The target is the ubiquinol-cytochrome c chaperone of Methylovirgula sp. 4M-Z18, or possibly one domain of it.

Target sequence: MLSLFRTSANKHVIDRLHGEIMAAARNPALYLDCGAFDTFEGRFEIFTLHAALVLRRLSRLPSPGPEMAQDLSDAVARHFDIMLREFGYADVSVAKRMKKLTGAFLGRARAYDEALGAADMKVLEETIGRNALAGQGPAAPLTAYIRRYNAMIEASPIEVFSTGPLPSVAV

Starting nanobody sequence, numbered sequentially along the chain: QVQLVESGGGLVQPGGSLRLSCAASRSLSFAYVVGWYRQAPGKERESVASHNFIGPTKYADSVKGRFTISRDNAKNTVYLQMNSLKPEDTAVYYCTTEHLLVPLSSWGQGTQVTVSS

Modelled complex:
């Protein structure tokens, strides 16, 4: 019984953190100035960029960072279900599309983690250009923003994630 | 962390069947790999089966065709159906989860399966 109250408190923290990630990913400047596409697919890619970086940071922090990352990944899955239903896909197709989106998210998270670890600074730009911009247009503006966002994420102690808010990052 | 509790173990004759259940303390999203390991007395722990929602289900060669892993996400439960049991299947069976993005894994306390005449 008492553990249920701790679970509820963690849920409120995660819901706020997820909302802050969503707010950053919805910044119109990413679409106006960085080449992001304002389509279902484009919005998925921009959200995925932000969420993958936060998950990466949390998973590398001491406990309870990895536990928060685990809970945030569940919130991401719930978010994808909502996105599909609001877009208007029928219930019968949502399960198949959820599997596809979840697989894409996991693949993107691995690709961005590998690119951030690469010694060549161009690897991240190439990865963002291919994945987030569909190989269309210059990736340098979005990449510069993502590096600033990641720098903010990496400088943030666990308390920033658990109490908020995440600092704003200029586009 | 995911907390896992196995049940369904017991004593069974050769050729018999058992169904192991593993209750998870939380919903398991698509990012989890679920699995079963076993450890016989005096032997190393070995993988028996694993289920990746977005990838292939895998089985140890020694159990292929006899064991089936499944999960029921509505009940937060993982199952191992064990058919045509043999004495060499005698072991403690552990339910496991691994998250594909986060370096966290969880193990249950184990449930004993004994196959003997």
């Amino acid at each position: 019984m008492l553990s249920l109250f701790r679970t509820s408190a963690n849920k409120h923290v995660i819901d706020r953190l997820h909302g802050e990630i969503m707010a950053a990913a919805r910044n119109p400047a990413l679409y106006l100035d960085c080449g992001a596409f304002d389509t279902f697919e484009g919005r998925f890619e921009i959200f995925t960029l932000h969420a993958a970086l936060v998950l990466r940071r949390l998973s590398r922090l001491p406990s309870p960072g990895p536990e928060m990352a685990q809970d945030l990944s569940d919130a991401v899955a719930r978010h994808f279900d909502i996105m599909l239903r609001e877009f208007g896909y029928a219930d019968v197709s949502v399960a198949k599309r959820m599997k596809k989106l979840t697989g894409a998210f996991l693949g993107r998270a691995r690709a961005y983690d590998e690119a951030l670890g690469a010694a060549d600074m161009k690897v991240l730009e190439e990865t963002i250009g291919r994945n987030a911009l569909a190989g269309q247009g210059p990736a340098a503006p979005l990449t510069a923003y993502i590096r600033r966002y990641n720098a903010m994420i990496e400088a943030s102690p666990i308390e920033v994630f658990s109490t908020g808010p995440l600092p704003s990052v200029a586009v | 962390q995911v907390q896992l509790v196995e049940s369904g173990g017991g004593l069974v004759q050769p050729g018999g069947s058992l169904r192991l259940s593993c209750a998870a303390s939380r919903s398991l999203s698509f990012a989890y790999v679920v699995g079963w390991y076993r450890q016989a007395p005096g032997k190393e722990r070995e993988s028996v089966a694993s289920h990746n929602f977005i990838g292939p289900t895998k089985y140890a060669d020694s159990v292929k065709g006899r064991f089936t892993i499944s999960r029921d996400n509505a009940k937060n439960t993982v199952y191992l159906q064990m058919n045509s049991l043999k004495p060499e299947d005698t072991a403690v069976y552990y339910c496991t989860t691994e998250h594909l993005l986060v370096p966290l894994s969880s193990w249950g306390q184990g449930t004993q399966v004994t196959v003997s005449s």

All structures and outcomes described here are computational predictions, and none has been checked by experiment.

## Candidate 1: positions 29 and 101

Ser29Arg replaces a CDR1 residue that hydrogen-bonds to target Asp74, and Leu101Gln replaces a CDR3 residue resting against target Phe105 and Leu106. With these mutations, predicted affinity falls sharply, and no reliable binding mode emerges. Arginine may be too long for the serine's place, and glutamine too polar for a hydrophobic patch, but their effects cannot be separated.

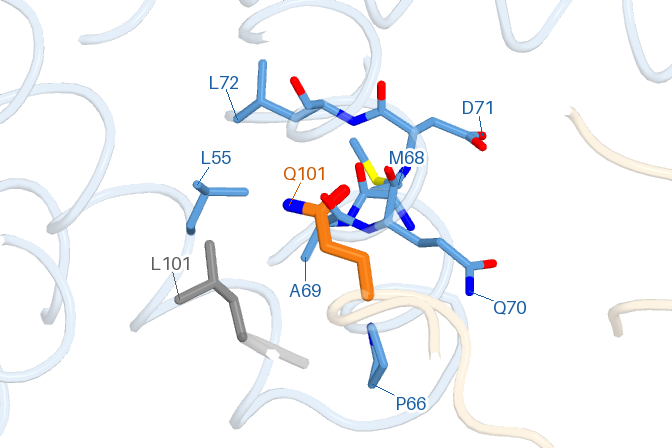
Leu101Gln is laid onto the earlier pose near target Leu55, Ala69 and Gln70, with the old side chain gray, the new one orange and target residues blue. Here and below, any dashes link polar atoms that lie close in one sampled model; a bond that most other predictions lack is treated as absent in the text.

## Candidate 2: position 32

Tyr32Phe removes the hydroxyl from a CDR1 ring that both contacts target Gln70 and hydrogen-bonds to it. The binder bearing this mutation is predicted to underperform the working design, still the starting sequence, by a wide margin. Its placement on the target becomes uncertain. Since the ring is retained, the hydroxyl and its hydrogen bond are probably what is missed.

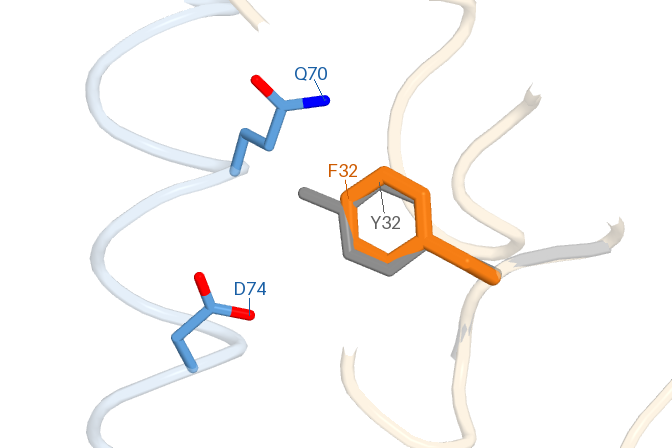
Tyr32Phe is superimposed on the earlier pose beside target Gln70 and Asp74.

## Candidate 3: position 102

Val102Thr exchanges a methyl for a hydroxyl on a CDR3 residue lying against target Pro66 and Ala69. The computed binding outcome, relative to the working design, is a gain, and the mutation is carried forward. The threonine keeps both contacts, and neighboring binder Pro103 now reaches target Pro66. A similarly shaped but more polar side chain may let the loop settle more favorably, although no new hydrogen bond to the target appears.

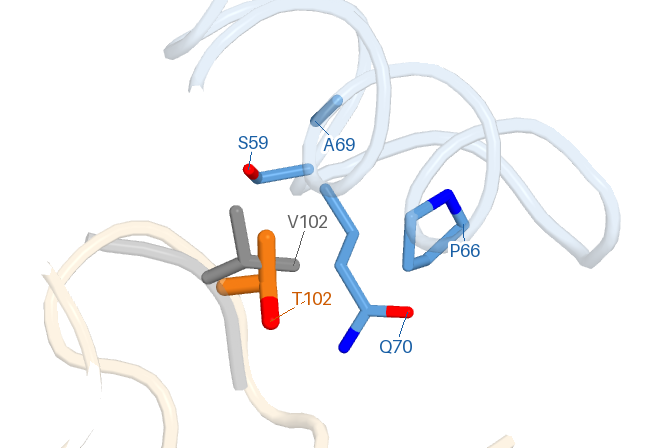
Val102Thr is shown with target Ser59, Pro66, Ala69 and Gln70.

## Candidate 4: position 26

Arg26Val alters the CDR1 residue that forms salt bridges with target Asp71 and Asp74. Once the binder is modified in this way, its predicted affinity drops steeply. The complex can no longer be modelled with confidence. Valine has neither the charge nor the reach to engage the aspartates, which suggests that this electrostatic pairing anchors the loop.

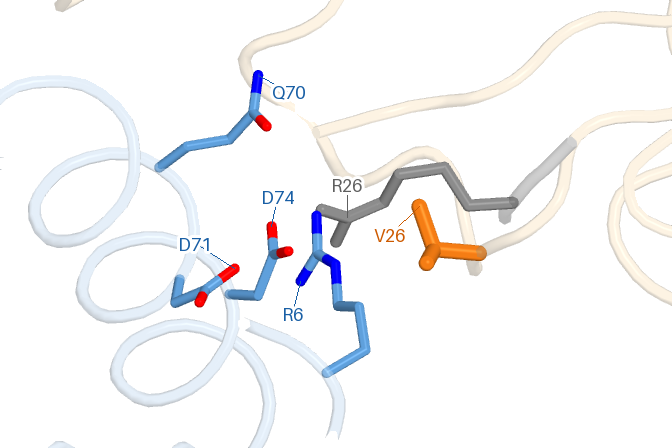
Arg26Val is shown near target Gln70, Asp71 and Asp74.

## Candidate 5: positions 30 and 102

Phe30Asn replaces a CDR1 ring that, in the working design, nestles among target Ser73, Ala77, Thr102, Phe105 and Leu106. Thr102Tyr enlarges the binder's own threonine beside target Pro66 and Ala69. This candidate is expected to perform far below the working design, and it has no dependable pose. Asparagine would leave a largely nonpolar site underfilled, while tyrosine could crowd CDR3; either or both may be responsible.

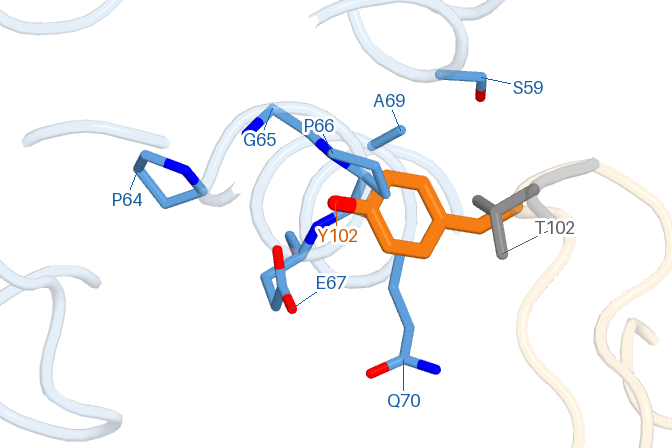
Thr102Tyr is overlaid on the earlier pose near target Ser59, Pro66 and Ala69.

## Candidate 6: position 99

His99Asp changes a CDR3 residue that leans on target Gln70 and hydrogen-bonds to target Ser73. Against the working design, the predicted outcome for binding is a large loss, with no well-defined docking arrangement. Aspartate lacks the imidazole's length and flat surface, so it probably cannot reproduce these interactions. Its negative charge may also be unwelcome near target Asp74.

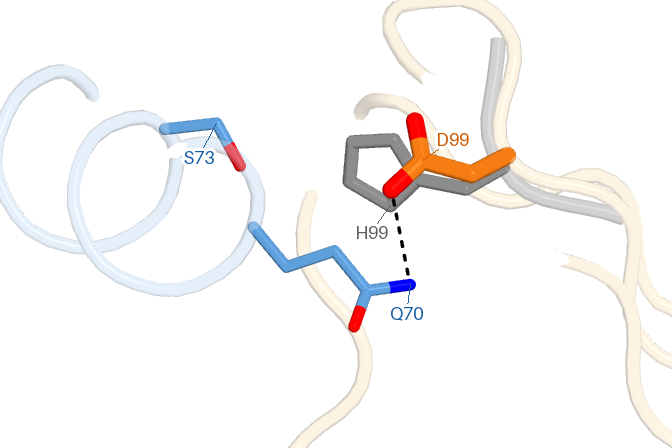
His99Asp is shown beside target Gln70 and Ser73.

## Candidate 7: positions 30 and 104

Phe30Leu removes the binder's aromatic ring from the site around target Phe105 and Leu106. Leu104Gln changes a CDR3 residue lying across target Pro66, Glu67 and Gln70. With this pair in place, computed affinity falls heavily, and the binder's position is unresolved. Leucine may be an inadequate substitute for a broad ring, or glutamine may cover the surface near the proline poorly.

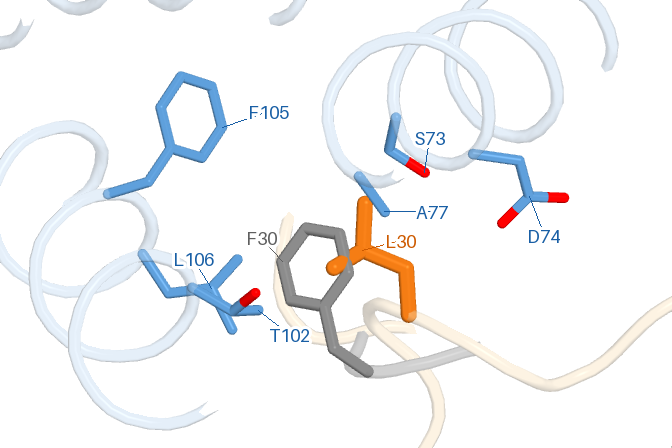
Phe30Leu is shown among target Ser73, Ala77, Thr102, Phe105 and Leu106.

## Candidate 8: positions 30 and 104

Phe30Asn is now paired with Leu104Val, which shortens the binder side chain touching target Pro66, Glu67 and Gln70. The resulting binder is predicted to fare much worse than the working design. Again, no trustworthy pose is obtained. Both mutations withdraw nonpolar surface, a plausible cause, though the share belonging to each is unknown.

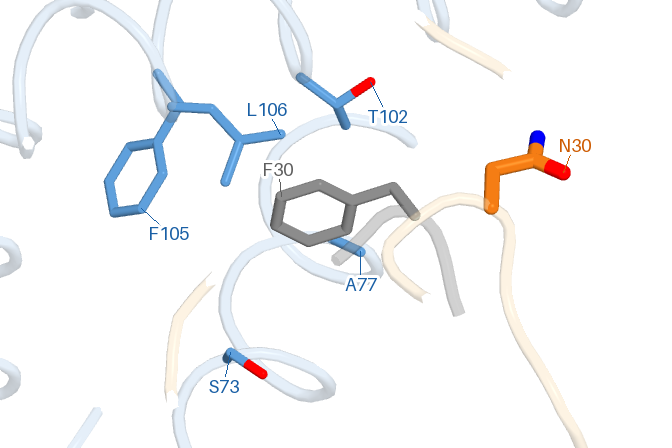
Phe30Asn is placed on the earlier pose among target Ala77, Thr102, Phe105 and Leu106.

## Candidate 9: positions 53 and 54

In CDR2, Phe53Asp replaces a ring resting on target Lys99, and Ile54Val trims a side chain that meets target Gly103 and Leu106. The modelled binding outcome, compared with the working design, is a gain, and both mutations join Val102Thr in the new working design.

Binder Asp53 only grazes the lysine, while Val54 sits against target Thr102 and Gly103. The smaller side chains may seat the loop more comfortably on this helix. A negative charge near lysine could also help, but no salt bridge is seen, and neither mutation can be credited alone.

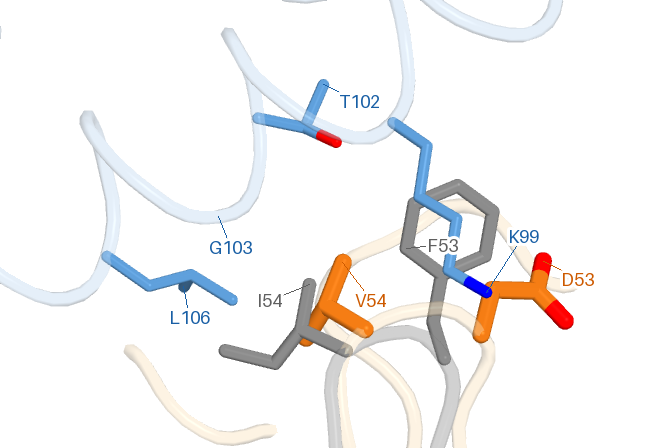
Phe53Asp and Ile54Val are shown with target Lys99, Thr102, Gly103 and Leu106.

## Candidate 10: positions 53 and 104

Asp53Glu lengthens the binder residue that skims target Lys99, and Leu104Arg introduces a charge where leucine covers target Pro66, Glu67 and Gln70. Through these changes, the binder's predicted affinity declines greatly.

Glu53 remains in marginal contact with the lysine. Arg104 keeps the Pro66 contact and forms a salt bridge with Glu67, but leaves Gln70. Elsewhere, binder Gln1 gains a backbone hydrogen bond with target Glu67, Val54 reaches target Leu106, and binder Thr102 loses target Ala69. The new interactions may not compensate for disturbed CDR3 packing, since an exposed salt bridge often contributes little.

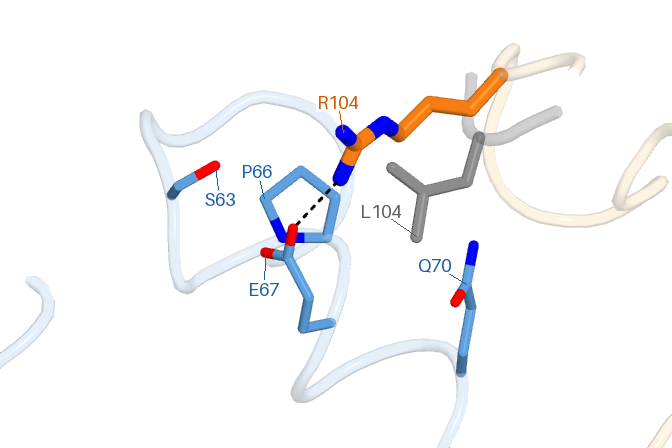
Leu104Arg is shown near target Pro66, Glu67 and Gln70.

## Candidate 11: positions 30 and 104

Phe30Gln puts an amide in place of the binder ring beside target Phe105 and Leu106, while Leu104Tyr replaces the leucine over target Pro66, Glu67 and Gln70. The binder carrying both is predicted to fall far short of the working design, and its orientation is uncertain. Every replacement of Phe30 has accompanied a large predicted loss, consistent with a need for the ring, but each has come with another mutation.

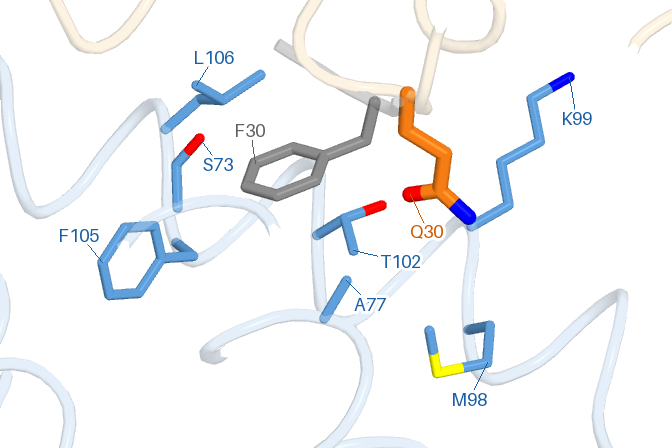
Phe30Gln is mapped onto the earlier pose near target Ala77, Thr102, Phe105 and Leu106.

## Candidate 12: position 99

His99Ser substitutes a small, neutral side chain for the binder histidine that engages target Gln70 and Ser73. With the working design as reference, the expected binding outcome is a severe loss. No convincing complex is modelled. Because serine and aspartate both fare poorly, charge alone is an unlikely explanation; both lack the ring's reach and packing surface.

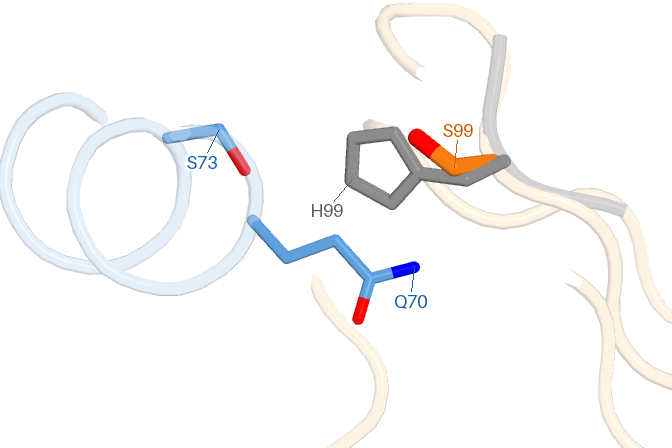
His99Ser is shown next to target Gln70 and Ser73.

## Candidate 13: position 101

Leu101Ile moves the branch point of the binder side chain that contacts target Phe105 and Leu106. With this modification, predicted affinity falls. Ile101 retains Leu106, exchanges Phe105 for target Leu55, and makes a backbone hydrogen bond with target Ser59; binder Thr102 also picks up target Pro66. As hydrophobicity is essentially unchanged, shape appears to matter, with leucine better able to reach Phe105.

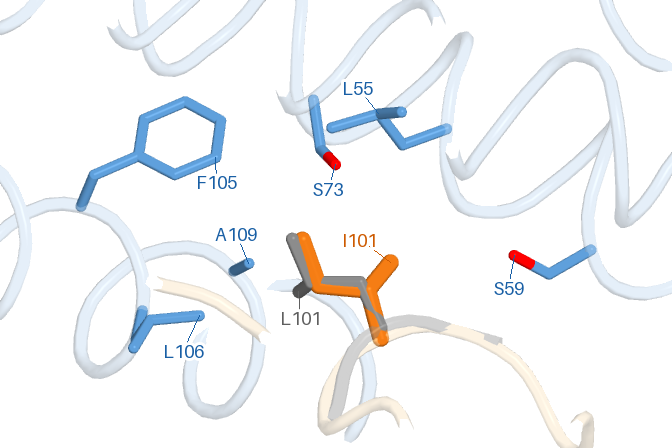
Leu101Ile is shown among target Leu55, Ser59, Phe105 and Leu106.

## Candidate 14: positions 53 and 103

Asp53Glu, at the binder's slight contact with target Lys99, is combined with Pro103Arg, which replaces a CDR3 proline now resting on target Ser59. This binder is predicted to perform about as well as the working design, which is retained.

Glu53 still only brushes the lysine, and Arg103 finds no stable partner. Binder Leu101 gains a backbone hydrogen bond with target Ser59, while Leu104 loses target Glu67 and Gln70. These shifts may offset one another. The apparent tolerance of Glu53 points to Leu104Arg as the likelier cause of the loss in candidate 10, though not simply through the missing Gln70 contact.

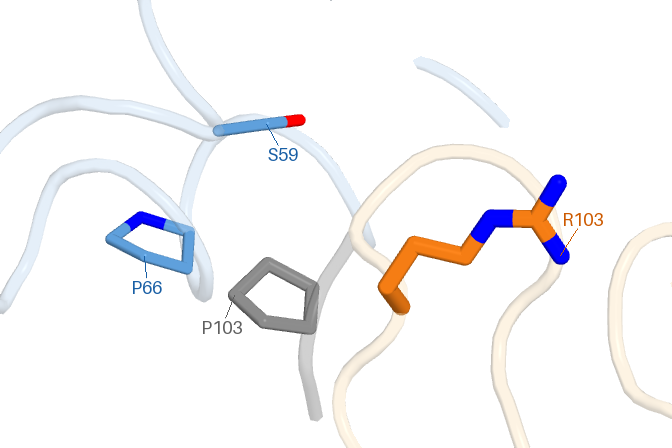
Pro103Arg is shown beside target Ser59 and Pro66.

## Candidate 15: positions 53 and 101

Asp53Glu, next to target Lys99, is paired with Leu101Ile, at the binder's contact with target Phe105 and Leu106. The computed outcome for binding, set against the working design, is a loss.

Ile101 again trades Phe105 for target Leu55 and hydrogen-bonds through the backbone with Ser59, while Glu53 stays peripheral. Binder Val54 gains target Leu106, and binder Thr102 shifts from target Ser59 to Pro66. The resemblance to candidate 13 suggests that isoleucine accounts for the decline.

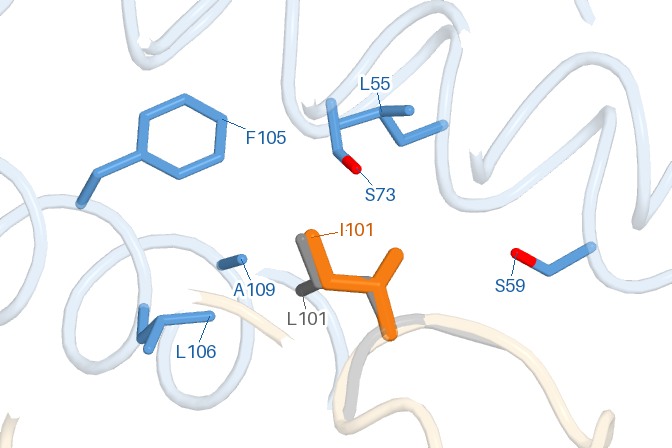
Leu101Ile is shown with target Leu55, Ser59, Phe105 and Leu106.

## The final design

The best design overall is candidate 9, carrying Phe53Asp, Ile54Val and Val102Thr. It is predicted to bind far better than the starting nanobody, with moderate confidence in the modelled interface.

Final sequence: QVQLVESGGGLVQPGGSLRLSCAASRSLSFAYVVGWYRQAPGKERESVASHNDVGPTKYADSVKGRFTISRDNAKNTVYLQMNSLKPEDTAVYYCTTEHLLTPLSSWGQGTQVTVSS

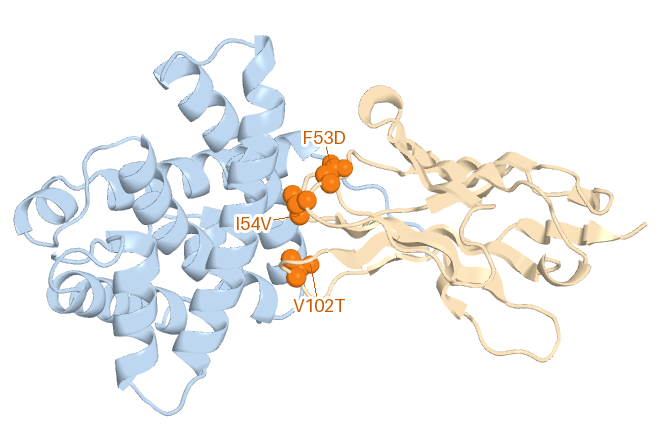
The final complex is shown with the target pale blue, the binder pale orange, and the side chains that differ from the start as orange spheres.

## What the target asks of a binder

The predictions favor precise polar partners along the target helix bearing Gln70 to Asp74. Binder position 26 calls for a long, positive side chain facing the aspartates, position 32 for tyrosine's hydroxyl, and position 99 for a hydrogen-bonding ring spanning Gln70 and Ser73. Binder Ser29 adds a hydrogen bond to Asp74, though its importance is not isolated.

Around target Phe105 and Leu106, the predictions favor well-fitted hydrophobic groups, notably leucine over isoleucine at binder position 101. Binder Phe30, and Leu104 near target Pro66, also appear worth keeping, although the evidence comes only from paired mutations. Binder Leu100 touches Leu106 but is never varied.

The predicted gains come from threonine at binder position 102 and from the smaller Asp53 and Val54 together, while position 103 seems permissive. The models argue against removing the polar anchors, shrinking or polarizing the hydrophobic contacts, and assuming that an added salt bridge or hydrogen bond will repay a poorer fit.